# Mutating a nanobody against triosephosphate isomerase

Target, triosephosphate isomerase from Chlamydia felis: MERKSYVFGNWKMHKTAEEAKDFLSVFCPFVKEISPASIVGIAPSFTTLSACCESIKKMDSSIWLGAQNVHQDSSGAFTGEVSLPMLQEFHVNFVLLGHSECRHIFHEEDSTIALKVGAAARSGVVPVLCIGETLETRESGTTKDVLSNQLILGLAQLPETASVIIAYEPVWAIGTGKVASTADVQEVHAFCREVLSRIFSKEKSETISILYGGSVKADNAEGFARCPDVDGLLVGGASLDPQVFANVVGNFNL

Starting nanobody, numbered sequentially along its chain: EVQLVESGGGLVQPGRSLTLSCAASGFTFGTRFSGWYRQAPGKQRELVAAIENDLTGYADSVKGRFTISRDNAKNSIYLQMNSLRPEDTALYYCALEDRSGGGDPLTVYYYWGQGTQVTVSS

Modelled complex:
Amino acid sequence: MERKSYVFGNWKMHKTAEEAKDFLSVFCPFVKEISPASIVGIAPSFTTLSACCESIKKMDSSIWLGAQNVHQDSSGAFTGEVSLPMLQEFHVNFVLLGHSECRHIFHEEDSTIALKVGAAARSGVVPVLCIGETLETRESGTTKDVLSNQLILGLAQLPETASVIIAYEPVWAIGTGKVASTADVQEVHAFCREVLSRIFSKEKSETISILYGGSVKADNAEGFARCPDVDGLLVGGASLDPQVFANVVGNFNL
Amino acid sequence: EVQLVESGGGLVQPGRSLTLSCAASGFTFGTRFSGWYRQAPGKQRELVAAIENDLTGYADSVKGRFTISRDNAKNSIYLQMNSLRPEDTALYYCALEDRSGGGDPLTVYYYWGQGTQVTVSS
């Protein structure tokens, strides 16, 4: 079974354009030296996309560029929003949708997330649907119900022929001091693949990459790479330093 | 010709229950994605509940109060709505989705009913 492997860095609300150029001047050569089997990407803030696009092109790098969100409409009276045509101008390869911060801080609902997923898929920008349970959900034993709900609703607009990446981020691990074991992560990833096989054809479900987006560091990346149903990483804080992130990439691709 | 016919809407008091039904002809629900959407005045249509291959999903606003079910022998889906609130007032639509694109691989194709009105007020 050959699924594509991804290591994406979500910069969240970090880095100016100048800081992004500095990051890429160091990071792109490291990735070239590692020559990873994984597709490596970054998702900078909207204001930093242009600088990243230029740096990746200038350095002739294979690094993917992503966006941290998008609006489902191509244009309109949506002050502050960014559309797919705007992202495509910068050759954006993927977009993070339904990230835990978008869901819990900015109150994005599954119905809106589904529209964004469908819009990205139709435009050829790979949607990365983020899912994850809260601590309350984990403690109540309803993790599988919540994840199934997020997958069913979030994928309602995805056609059978379209690409999608799933990112599992256990929200309960963020800011709580709890650490997900590789066994627990593998169990959840396998469950998500089972749900995908019931949403799509069995053949399609086996091609969908499921990334782990919990507390990823250089010293735990290798363990996740050994999990059969972990097809990559969505890295937060450890993606902000070029050497640290390169170590994560290297350790996932040993 | 695919037709979806909703029924069971009406005027009810807060805290009461309704059951909506949707019967299909010309197409079978089977294990396909199907669901209930609603549209309140001045708002966009939103997915409320969905069922596909025994998996169910619910919008946060209705989880724990609404239940979707399917009866393949009657080629119908149902929405049991308990503990109704004034904010549940909307036109409710049944939808069947065909991920094969209905001949267009770039879109998810939907069949829609005409809708049934639910009004929750004292």

All structures and outcomes here are computed predictions, not laboratory measurements.

## Trial 1: F33M and R99W

In the starting design, our first reference, the binder's F33 (CDR1) rests on target A156. Its R99 (CDR3) lies against target F200 and hydrogen-bonds to the backbone of L155, L158 and E160. What do F33M and R99W do?

Prediction: A large loss. The model cannot place this variant reliably, so its contacts are unknown. Removing the ring at 33 or adding a bulky one at 99 may spoil the fit.

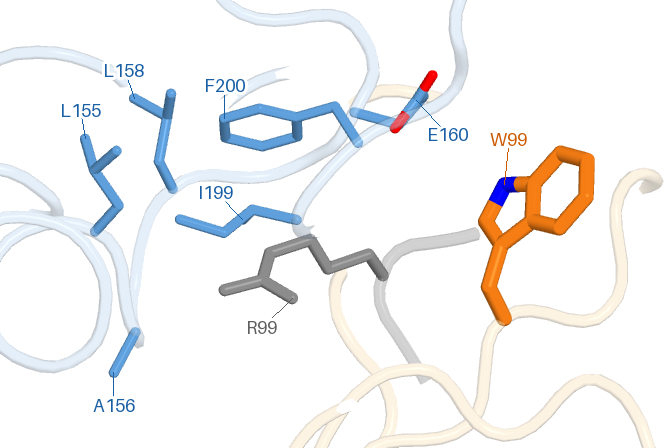
R99W overlaid on the reference pose near target L155, L158 and F200, with the old side chain gray, the new one orange and target residues blue. Here and below, any dashes link polar atoms that lie close in one sampled model; the text goes by what most predictions agree on, which may be fewer bonds.

## Trial 2: L55Q and A59F

In CDR2, the binder's L55 nestles against the target's helical residues I152, V195 and R198, while A59 grazes target L153. How do L55Q and A59F fare?

Prediction: The pair is predicted to weaken binding greatly, and no dependable pose emerges. Polar glutamine may suit this largely nonpolar patch poorly, or phenylalanine may need more room than position 59 offers.

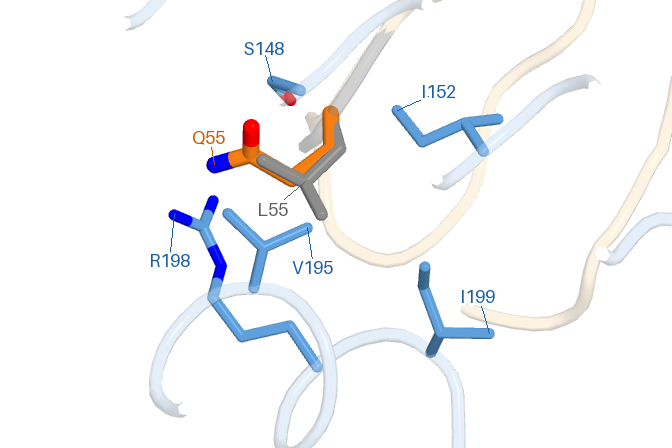
L55Q overlaid on the reference pose beside target I152, V195 and R198.

## Trial 3: R99V and T107S

The binder's R99 bonds to the target backbone, and T107, also in CDR3, brushes target R122 and P159. What follows from R99V and T107S?

Prediction: Modelled binding is essentially unchanged, and the reference stays. V99 has no lasting contact, and S107 only skims target P159. Binder F33, N53 and L55 also lose their packing against target A156, R198 and V195, respectively. The contacts do not explain the level result, but it suggests that R99's hydrogen bonds are dispensable.

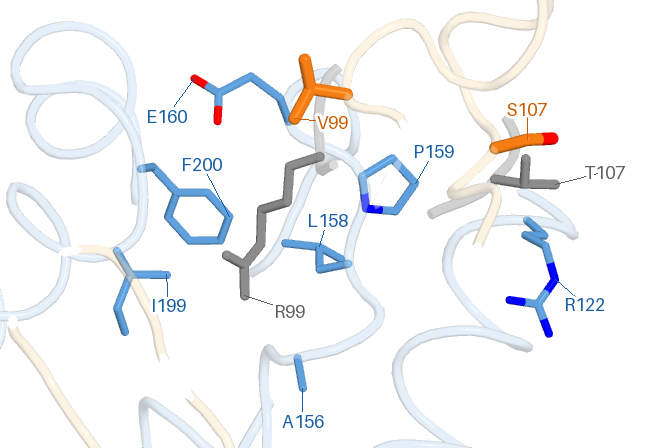
R99V and T107S with target R122, P159, E160 and F200.

## Trial 4: D54T and Y58F

Within CDR2, D54 lightly touches target R198, and the backbone of Y58 hydrogen-bonds to target N149. What happens with D54T and Y58F?

Prediction: The variant is far less likely to bind, by the model, and its placement is uncertain. Phenylalanine could make the same backbone bond, so the old contacts offer no clear explanation. The aspartate or the tyrosine hydroxyl might help shape the loop.

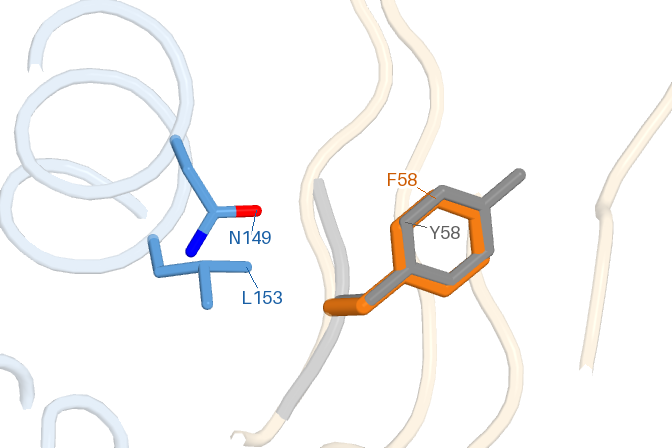
Y58F overlaid on the reference pose near target N149 and L153.

## Trial 5: D54R and R99L

Binder D54 sits at the edge of target R198, while R99 reaches target F200 and the backbone around L158. Where do D54R and R99L lead?

Prediction: The modelled interface plainly deteriorates. Neither new residue keeps hold of the target, and binder F33 and E52 stop packing against target A156 and I199. Since valine was tolerated at 99, suspicion falls on D54R, whose positive charge may be repelled by target R198, though its effect is not isolated.

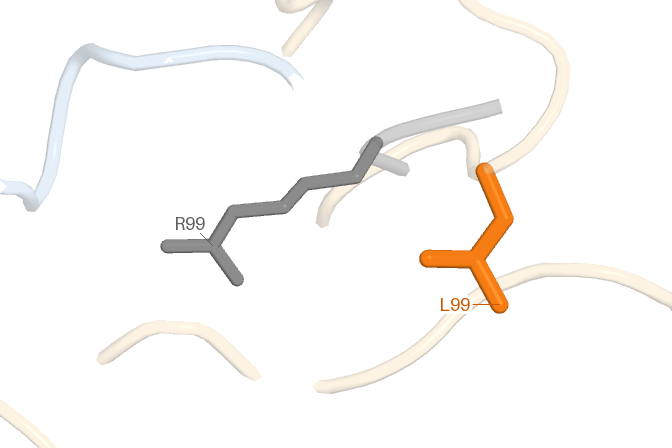
R99L, with the old binder overlaid on the new pose and no target residue near enough to draw.

## Trial 6: L55A and T56Y

Binder L55 lies against target I152, V195 and R198, and its neighbor T56 just reaches target N149 and I152. What is the effect of L55A with T56Y?

Prediction: These mutations are predicted to diminish binding sharply. No trustworthy pose is found. Alanine probably covers less of the patch than leucine, and tyrosine could crowd the adjacent target helix.

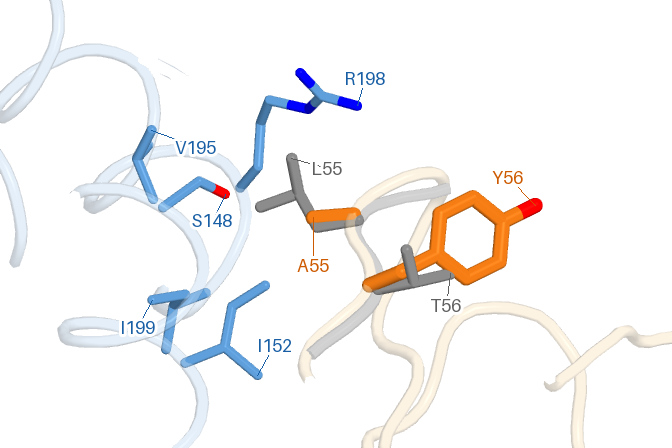
L55A and T56Y overlaid on the reference pose by target I152, V195 and R198.

## Trial 7: L55I and G57Y

Near L55 and its patch around target I152, the binder's G57 skims target N149, I152 and L153. How does the design respond to L55I and G57Y?

Prediction: A large predicted loss follows, with no settled pose. Isoleucine remains nonpolar but branches closer to the backbone, which may alter the fit. Alternatively, CDR2 may pass too close to the helix for a ring to replace glycine.

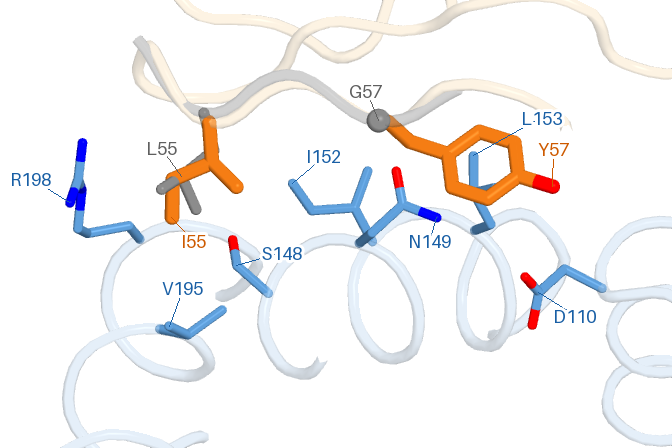
L55I and G57Y overlaid on the reference pose near target N149, I152, L153 and R198.

## Trial 8: N53S and L55T

The binder's N53 and L55, both in CDR2, lean on target R198. What comes of N53S and L55T?

Prediction: By the model, binding becomes much less likely, and the nanobody cannot be positioned with confidence. Both replacements are shorter and may fall short of the nonpolar stem of R198.

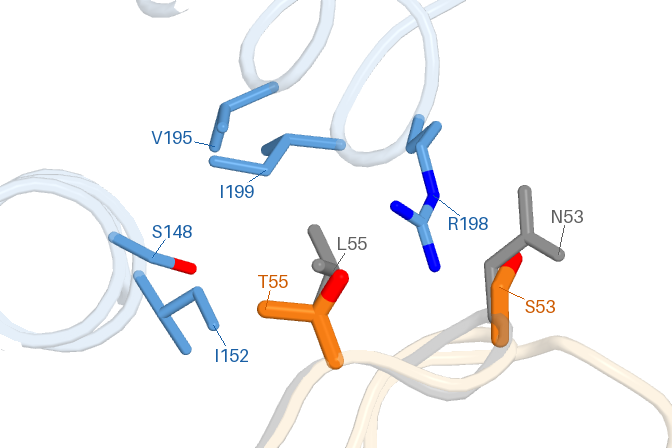
N53S and L55T overlaid on the reference pose beside target I152, R198 and I199.

## Trial 9: F33Y and Y58E

Binder F33 meets target A156, and Y58 bonds through its backbone to target N149. What do F33Y and Y58E change?

Prediction: The modelled interface deteriorates severely, leaving no reliable contacts to inspect. The added hydroxyl at 33 may lack a partner in a nonpolar spot. Glutamate at 58, which trades a ring for a charge, could equally be responsible.

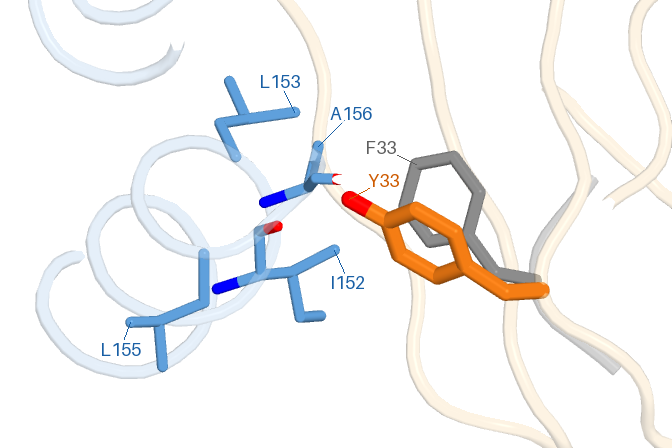
F33Y overlaid on the reference pose near target I152, L153 and A156.

## Trial 10: L106A and V108W

In CDR3, L106 grazes target R122 and P159, while V108 sits against the target loop at Q157, L158 and P159. How do L106A and V108W compare with the reference?

Prediction: They are predicted to weaken binding substantially, and the pose is unresolved. Tryptophan may be too large for valine's seat on the loop, while alanine removes nonpolar surface nearby.

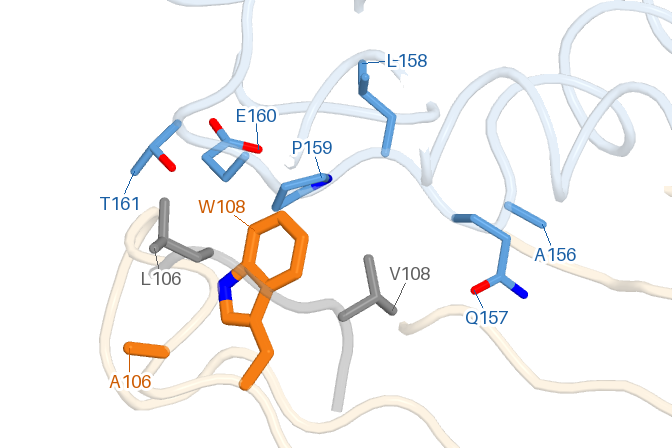
L106A and V108W overlaid on the reference pose along target A156 to T161.

## Trial 11: N53W and L55A

Binder N53 rests on target R198, and L55 spans target I152, V195 and R198. What if N53W enlarges one as L55A shrinks the other?

Prediction: The result is a large predicted loss, without a credible placement. Bulk at 53 apparently cannot stand in for the leucine, and may itself be an obstacle.

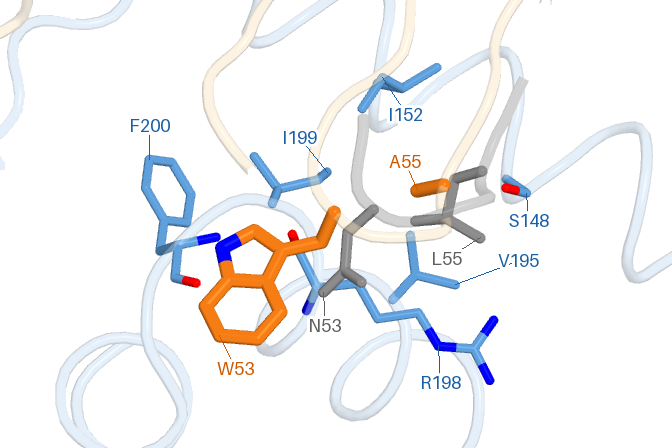
N53W and L55A with target I152, V195, R198 and I199.

## Trial 12: L55Q and T107R

Binder L55 occupies the patch by target I152, while T107 makes glancing contact with target R122 and P159. What does the model make of L55Q and T107R?

Prediction: It finds the variant far less likely to bind and gives no firm pose. L55Q has now fared badly with two different partners, which points toward the glutamine. Still, an arginine near target R122 could add charge repulsion.

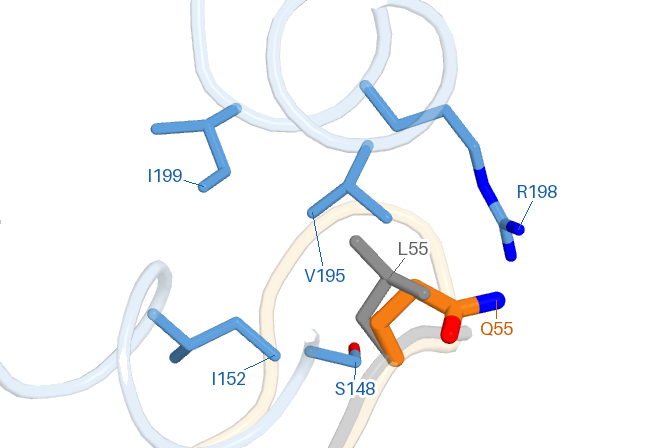
L55Q overlaid on the reference pose among target S148, I152, V195 and R198.

## Trial 13: E52R and T107V

In CDR2, E52 lies against target I199, and in CDR3, T107 brushes target R122 and P159. How do E52R and T107V play out?

Prediction: The pair is predicted to strengthen binding, and this variant becomes the reference. R52 keeps the packing against target I199 and adds a hydrogen bond to its backbone. V107 now presses on target R122, although binder L55 loses its packing with target V195.

Arginine can donate a hydrogen bond to a backbone carbonyl, which glutamate cannot. Valine replaces threonine's hydroxyl with a methyl, probably a better match for the stem of R122. Either mutation, or both, could supply the gain.

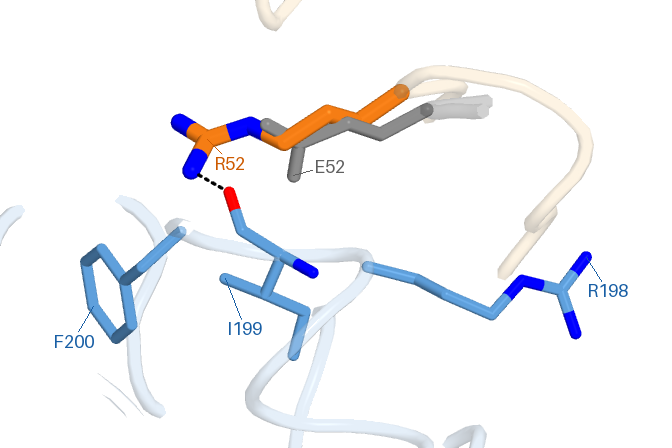
E52R beside target R198, I199 and F200.

## Trial 14: L55F and L106W

In the new reference, binder L55 rests on target I152 and R198, and L106 skims target A121, R122, P159 and T161. What do the aromatic mutations L55F and L106W bring?

Prediction: They are predicted to diminish binding greatly, with no convincing pose. Both sites stay nonpolar, so size or shape at one or both is the likelier problem.

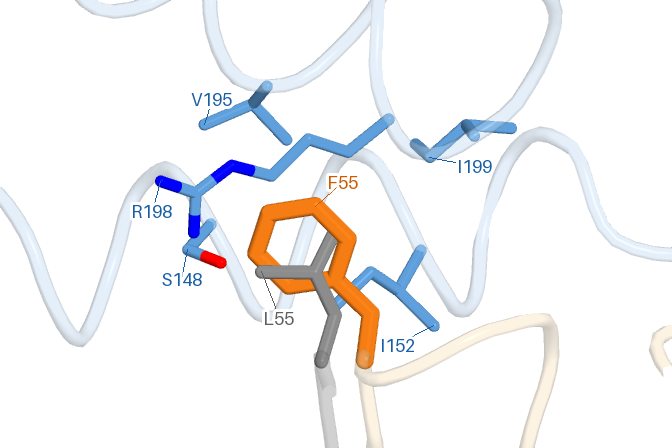
L55F with target I152, V195 and R198.

## Trial 15: G30S and T31S

The binder's G30 and T31, in CDR1, make no consistent contact with the target. What results from G30S and T31S?

Prediction: The modelled interface holds about level, and the mutations are not kept. Neither serine engages the target, which probably explains the lack of change.

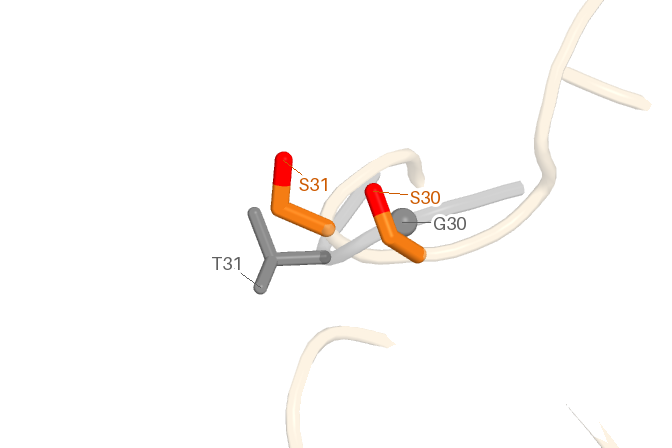
G30S and T31S, with no target residue near enough to draw.

## Trial 16: R52K and Y110F

Binder R52 lies against target I199 and bonds to its backbone, while Y110 in CDR3 hydrogen-bonds to the backbone of target A156. What happens with R52K and Y110F?

Prediction: The modelled interface improves, and both mutations are carried forward. K52 preserves the packing and the hydrogen bond at I199. F110 gives up its bond and only grazes target A156 and Q157. These contacts do not explain the gain, though the slimmer lysine may fit more easily.

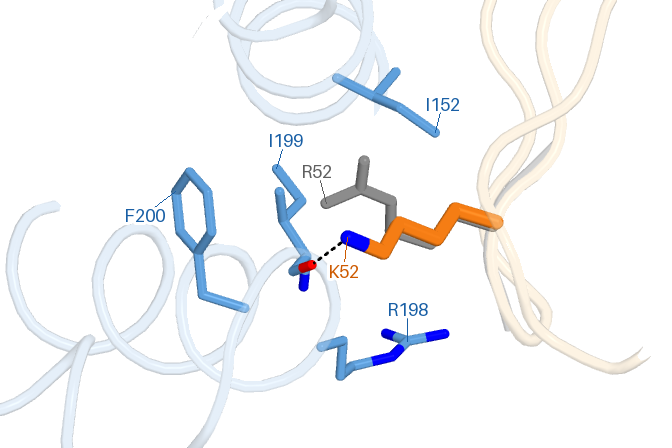
R52K near target I152, R198, I199 and F200.

## What does this target want from a binder?

The best design comes from trial 16. It carries E52K, T107V and Y110F relative to the start and is far more likely to bind, by the model, though its predicted interface is only moderately confident.

Final nanobody: EVQLVESGGGLVQPGRSLTLSCAASGFTFGTRFSGWYRQAPGKQRELVAAIKNDLTGYADSVKGRFTISRDNAKNSIYLQMNSLRPEDTALYYCALEDRSGGGDPLVVYFYWGQGTQVTVSS

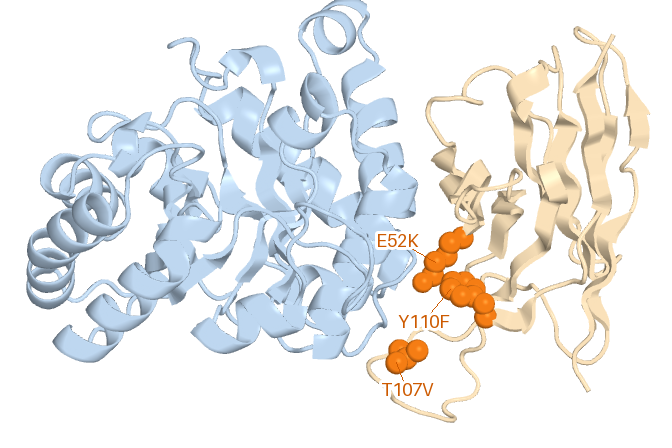
The whole final complex, with the target pale blue, the binder pale orange and the side chains of E52K, T107V and Y110F as orange spheres.

Against the target helices, the predictions favor a long, positively charged hydrogen-bond donor at binder position 52, reaching the backbone of target I199. They also favor leaving the neighboring CDR2 residues intact. In the final model, N53 bonds to the backbone of target R198, L55 rests on that same residue, and the Y58 backbone bonds to target N149. Every variant that replaced L55 showed a large predicted loss, although each carried a second mutation.

Elsewhere, the predictions favor nonpolar side chains: binder F33 on target A156, framework L47 on target L153, L106 and V107 on target R122, and V108 on the target loop from Q157 to P159. The backbone of binder P105 adds a hydrogen bond to target T161. The hydrogen bonds of binder R99 and Y110 appear dispensable, and positions 30 and 31 accept serine.

Changes to avoid, as far as paired mutations can show, are replacing binder F33, D54, L55 or Y58, and introducing large aromatic rings at 53, 55 to 57, 59, 106 or 108. Binder E46 and D60 remain close to like charges on target E109 and D110, and no trial tests whether relieving that would help.